User: My starting design is a 90-residue minibinder against a short-chain dehydrogenase/reductase.

Starting binder: RDRDRDGDGDRDRDRDRDREEKIRKILEFLDNIKYFVKFYFRVMKDKAQGKTKGVKNAEHHKQFYKDDYGLDLEDLIEIAKAFEEYKKSQ

Target: MSKTIFITGAGTGLGKGTALGLAKKGHHVIAAVEIMAQITSLREEAEAAGVNLEVIKLDITNKRDQELVADYDYDIFVANAAIGEGGPIAEIPVDRVRDIFETNVFSTLENAQIAAKKFVEKGRGKIIFLSSIAGIVGMPYLAAYASTKHAIEAIAKAMKAELEEFNVQVATINPGPYETGFNDRMFEEKWKWYDPKKNFTPEKSIGEMEQILDSQFDPDDMIAKMVEVVEADHHAFRTAYPQEAEDQMKQEEQKNWDARI

Predicted starting complex, target first:
């Protein structure tokens, strides 16, 4: 059955692939992109693929742009827009943490609240928060990003429970590390503030974490999974993917219950 | 009266970094205007043919530039032209 799907952060990576994939399945997709230049490139890709995609510019942090979330009608809202930040959490300038929280937590919640209100008034709808395996486990030198995804996990769980009486579904999708360029940009952020003359964390320790970039998964597999989950009427509250990332996430979390200091 | 030599060097480097960031943000703003003007006229051409996709979004951002920056469509067109000329001189 054809659905209308509103996706934020659809200008690049997993969000773009999912928007195109859902449109190929015959759905009406409102693909919200962060910057004006992404409208042109995404419209060209949709035209070349022969799919029906409605591309709009929407910066989730802009209060005026948030009005667009209220102005469209849709069945499913996918809160996918996010940015990355990294480096030693014990030394990161806290204003950088405030900045990533503004996008990944505060603005994400503001936009989801608009969608939730619309769905409650309708008596149906689905909100999907894009989280991460980083929303469940802690990783060295990624805590600024991971803390925002942990906050999204708490928000999604609470919203699911609160909205159930209104027949509104809430779910999360928790990707592992996929080769989209997002992680590359995230790992570069720390070099904008880190100074080996002032910071106590060894540069080598920070640099070794970037080895994750060499073992990233194929985005096409995650896009297919996201398309499947977004369009489905029934599915798990949490979809962590790939399975091997889910397994590792569960194992690492269990260790915290047994860890000693 | 006297400069702190060590402090002066650090302040100059910080000031330079701050200025570069401001310039980068200004260039991004101008680039967004350029792409908006392109988007707006494509949408209006489509609307004249009965296609309404993007009209709501184009009008939203047109009003945003007017309300938040005092820039009407004619201003945005002139800015886009000036920025195109700037880019060519690079």

How does it sit?

Advisor: The binder's first helix lies against target Met36, Ala37 and Ile39. A loop passes target Glu54, and the second helix runs by target Lys57, Arg64 and Leu68. All structures and binding changes here come from computational predictions, with nothing measured in a laboratory.

User: Binder His61, in the second helix, touches target Met36 and Lys57 and hydrogen-bonds to the latter's backbone. What does H61E do?

Advisor: It is predicted to impair binding, so the start remains the incumbent. The mutant cannot be placed reliably, but glutamate probably replaces the ring's packing and hydrogen bond poorly.

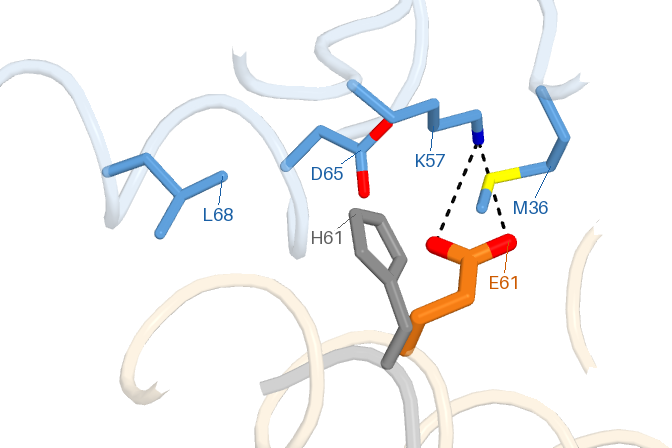
H61E, with the old side chain gray, the new one orange, and target Met36, Lys57, Asp65 and Leu68 blue. Here and below, any dashes link polar atoms that lie close in one sampled model; the description keeps to bonds found in a majority of the models.

User: In the binder's loop, Lys53 hydrogen-bonds to target Asn52 and rests against target Glu54. What about K53D?

Advisor: Predicted affinity is far higher, and this mutant becomes the incumbent. Asp53 touches target Glu54 despite their shared charge, so its own contacts don't explain the gain. It may reshape the loop: binder Gly54 gains a backbone hydrogen bond to target Glu54, and binder Lys56 now leans on target Asp71.

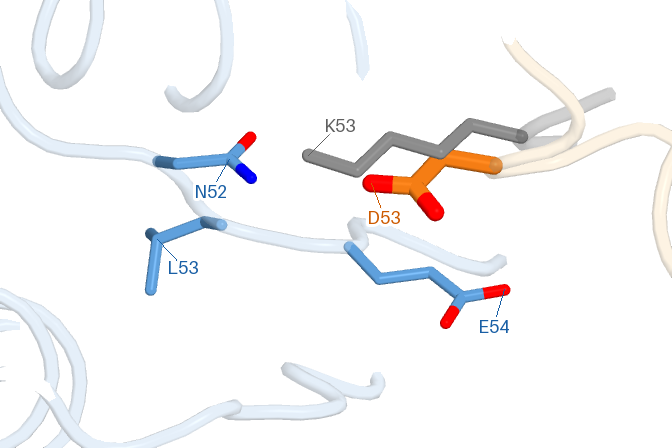
K53D beside target Asn52, Leu53 and Glu54.

User: Binder Asn32, in the first helix, contacts target Met36. How does N32V fare?

Advisor: It ranks far lower and is dropped. No dependable binding arrangement emerges, though a branched, nonpolar side chain may suit this helical site poorly.

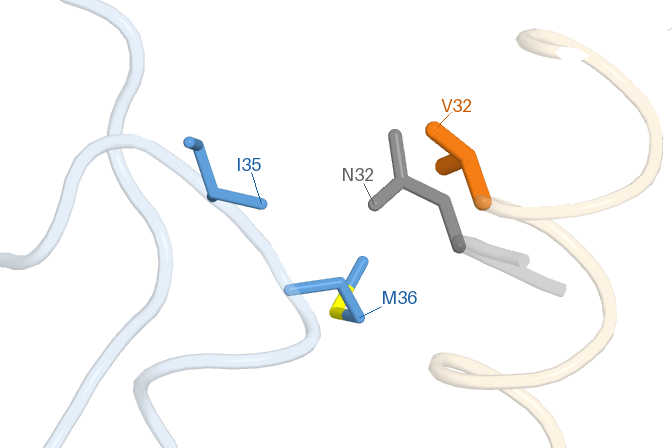
N32V near target Ile35 and Met36.

User: And V55A? Binder Val55, in the second helix, has no consistent target contact.

Advisor: The predicted effect is neutral, so valine stays. Alanine makes no lasting contact either, and losing the packing between binder Lys56 and target Asp71 appears to cost little.

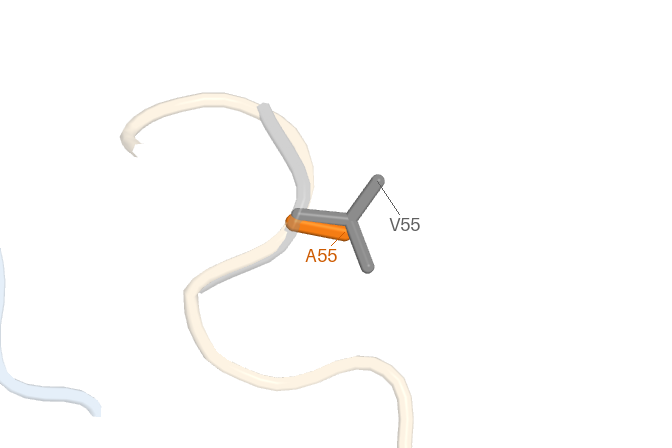
V55A, with no target residue close enough to show.

User: Binder Tyr35, in the first helix, now covers target Met36, Ala37 and Thr40. What happens with Y35D?

Advisor: The modelled interface deteriorates, and tyrosine is retained. Aspartate keeps the first two contacts but misses target Thr40, while binder Asn32, Gly54 and Lys56 each lose a contact. The broad ring probably helps seat the binder.

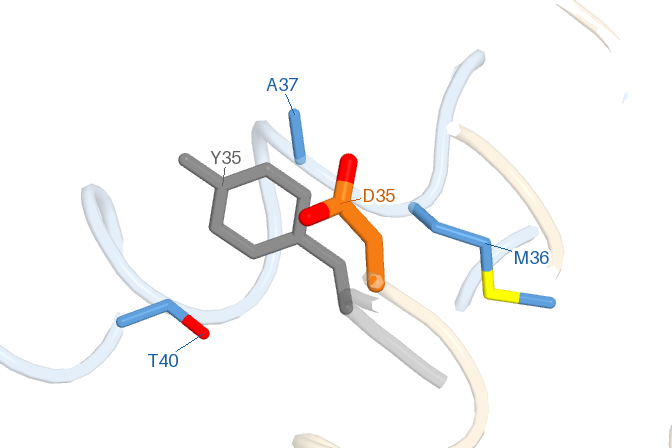
Y35D opposite target Met36, Ala37 and Thr40.

User: Back at binder Asn32, against target Met36, what does N32E give?

Advisor: This substitution is predicted to improve binding and joins K53D in the incumbent. Glu32 touches target Ile35 and Met36 and hydrogen-bonds to the latter's backbone. Its longer reach and polar tip, both absent from valine, likely outweigh the loss of binder Gly54's hydrogen bond.

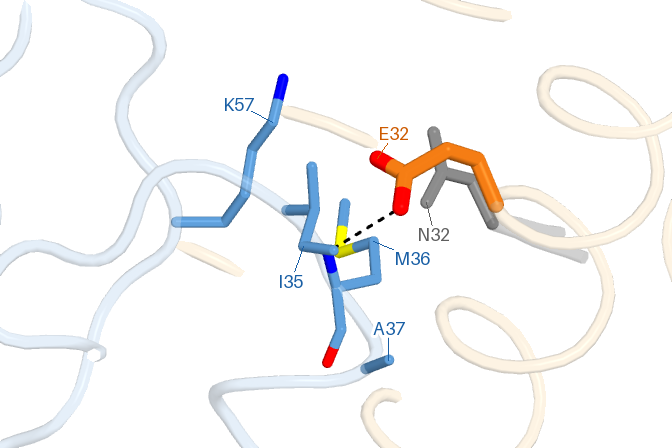
N32E with target Ile35, Met36, Ala37 and Lys57.

User: Binder Lys38, in the first helix, lies against target Thr40. What about K38V?

Advisor: It ranks about level with the incumbent and is not kept. Valine only grazes target Thr40, suggesting that lysine's contact contributes little.

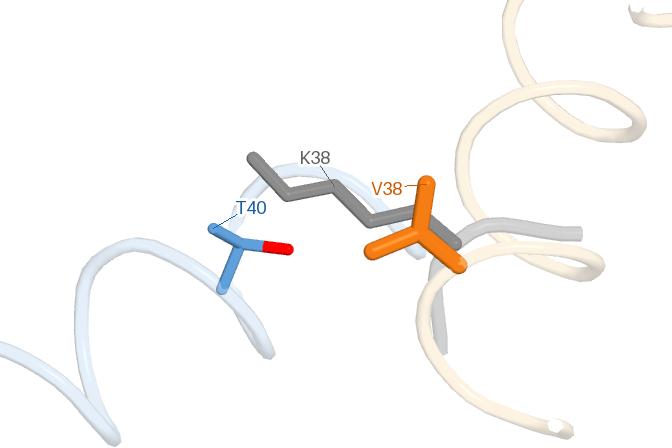
K38V next to target Thr40.

User: Binder Asp53 sits against the similarly charged target Glu54. How does D53I do?

Advisor: The predicted effect is strongly negative, so aspartate stays. Isoleucine still touches target Glu54 without the charge conflict, so the contacts offer no explanation. Perhaps aspartate supports a loop shape that neither lysine nor isoleucine favors.

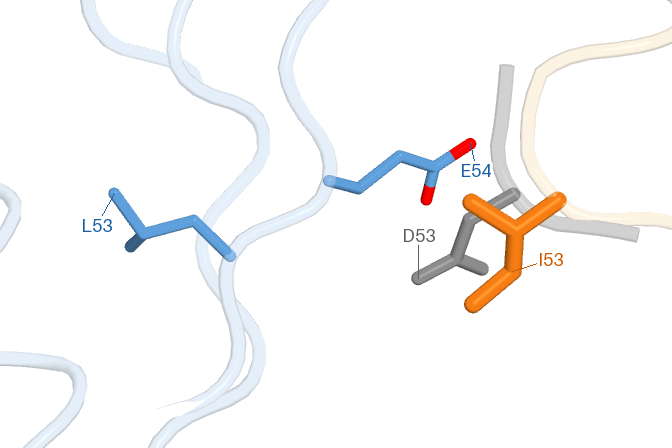
D53I alongside target Leu53 and Glu54.

User: Binder Phe39, in the first helix, rests on target Ile39. What follows from F39N?

Advisor: The modelled interface improves, and the incumbent takes on F39N. Asn39 still contacts target Ile39 and adds hydrogen bonds to target Thr40 and the backbone of target Met36. Binder Gly54 regains its hydrogen bond, while binder Arg42 trades a salt bridge with target Glu47 for packing against target Arg43. A smaller, polar side chain may let the helix settle better.

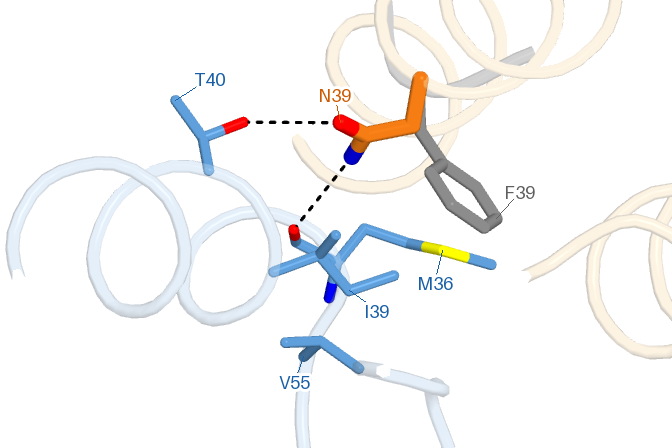
F39N among target Met36, Ile39, Thr40 and Val55.

User: What if binder Tyr35, spanning target Met36, Ala37 and Thr40, gets the substitution Y35S?

Advisor: Predicted affinity is lower, and the incumbent stands. Serine reaches only target Met36. As with aspartate, a short side chain seems unable to cover the surface that the ring does.

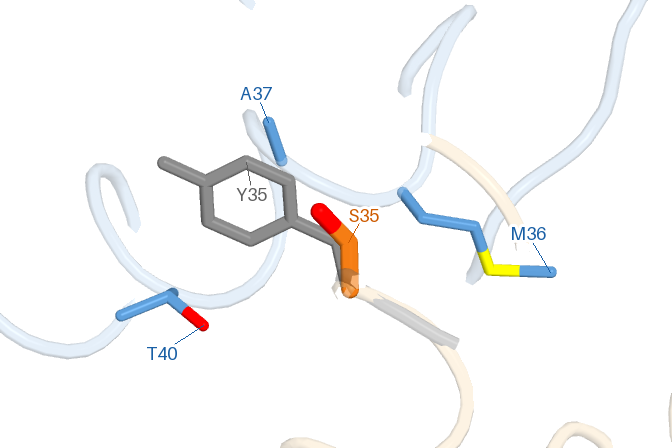
Y35S facing target Met36, Ala37 and Thr40.

User: Binder Arg42, in the first helix, presses against target Arg43, another positive residue. And R42E?

Advisor: Predicted binding is essentially unchanged, so arginine remains. Glu42 forms a salt bridge with target Arg43, and binder Lys38 picks up contact with target Thr40. Surrounding water may blunt the value of the charge pair.

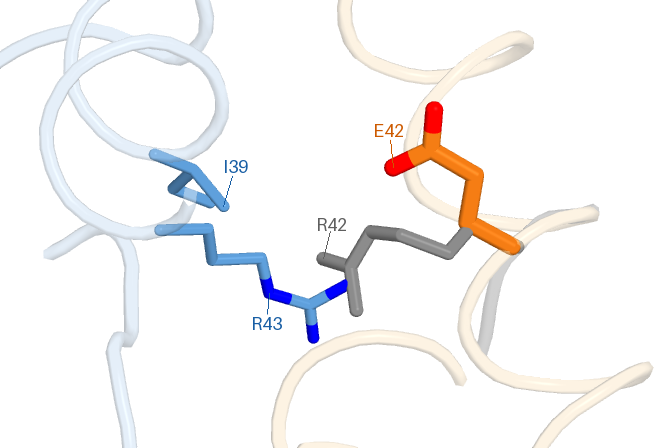
R42E near target Ile39 and Arg43.

User: Binder Phe41, in the same helix, has no regular partner on the target. What does F41K do?

Advisor: The ranking hardly moves, and the substitution is left out. Lysine finds no partner either, which probably explains the tolerance.

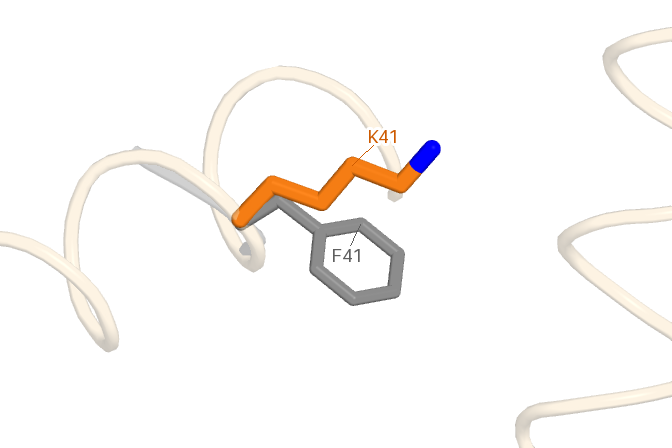
F41K, with no target residue within drawing range.

User: Binder His60, in the second helix, touches target Arg64 and Leu68 and hydrogen-bonds to target Asp65 and the Arg64 backbone. How about H60R?

Advisor: Predicted affinity is about the same, so histidine stays. Arginine keeps the contact with target Leu68 but exchanges those hydrogen bonds for salt bridges to target Glu67 and Asp71. Nearby binder residues gain packing, while binder Asp67 loses its salt bridge to target Arg64. The gains and losses plausibly cancel.

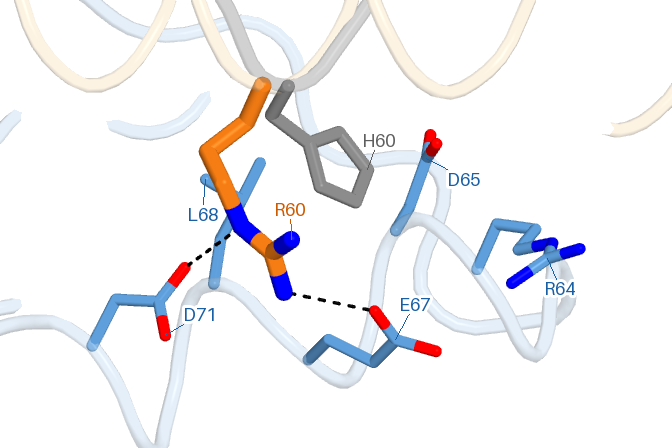
H60R with target Arg64, Asp65, Glu67, Leu68 and Asp71.

User: Returning to binder Arg42, against target Arg43, what about R42Q?

Advisor: This mutant ranks alongside the incumbent without replacing it. Glutamine scarcely reaches target Arg43. Positive, negative and neutral side chains fare alike, so charge seems unimportant here.

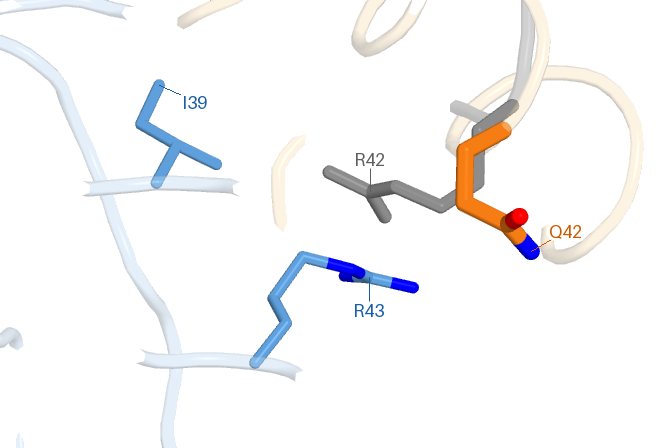
R42Q beside target Ile39 and Arg43.

User: Binder Asn39 touches target Ile39 and hydrogen-bonds to target Thr40 and the Met36 backbone. What does N39D change?

Advisor: The predicted effect is negligible, and asparagine is kept. Aspartate still meets target Ile39 but makes neither hydrogen bond. The advantage over phenylalanine may therefore owe more to size or polarity than to those bonds.

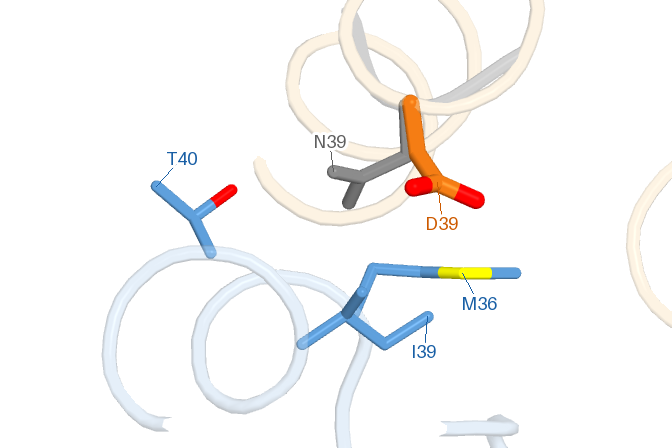
N39D by target Met36, Ile39 and Thr40.

User: Which design ranks highest overall?

Advisor: The one carrying N32E/F39N/K53D, which ranks far higher than the start and has a confidently predicted interface.

Its sequence: RDRDRDGDGDRDRDRDRDREEKIRKILEFLDEIKYFVKNYFRVMKDKAQGKTDGVKNAEHHKQFYKDDYGLDLEDLIEIAKAFEEYKKSQ

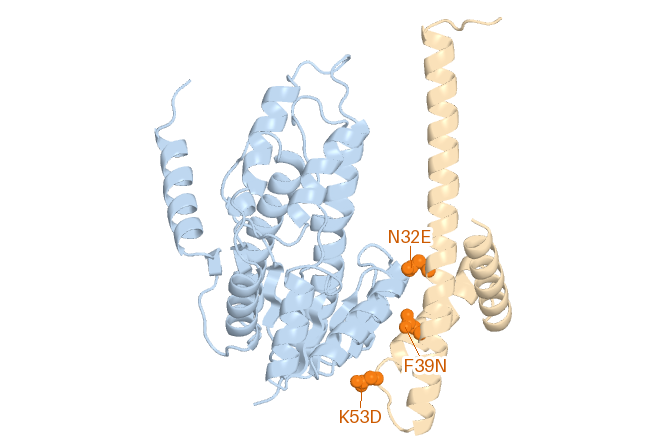
The whole final complex, with the target pale blue, the binder pale orange and the side chains of N32E/F39N/K53D as orange spheres.

User: What does this target want from a binder?

Advisor: Around target Met36, the predictions favor a long, hydrogen-bond-accepting glutamate at binder position 32, a broad tyrosine ring at 35 and a compact polar residue, asparagine or aspartate, at 39. In the binder's loop they strongly favor aspartate at 53. In its second helix they favor histidine at 61, against target Met36 and Lys57, and accept histidine or arginine at 60. Binder Asp67 and Asp68 pair with target Arg64, though no mutant tests them directly.

The predictions argue against valine at binder position 32, short polar residues at 35, phenylalanine at 39, lysine or isoleucine at 53 and glutamate at 61. They are largely indifferent to the substitutions tried at 38, 41, 42 and 55, and matching opposite charges alone is a poor guide to predicted affinity.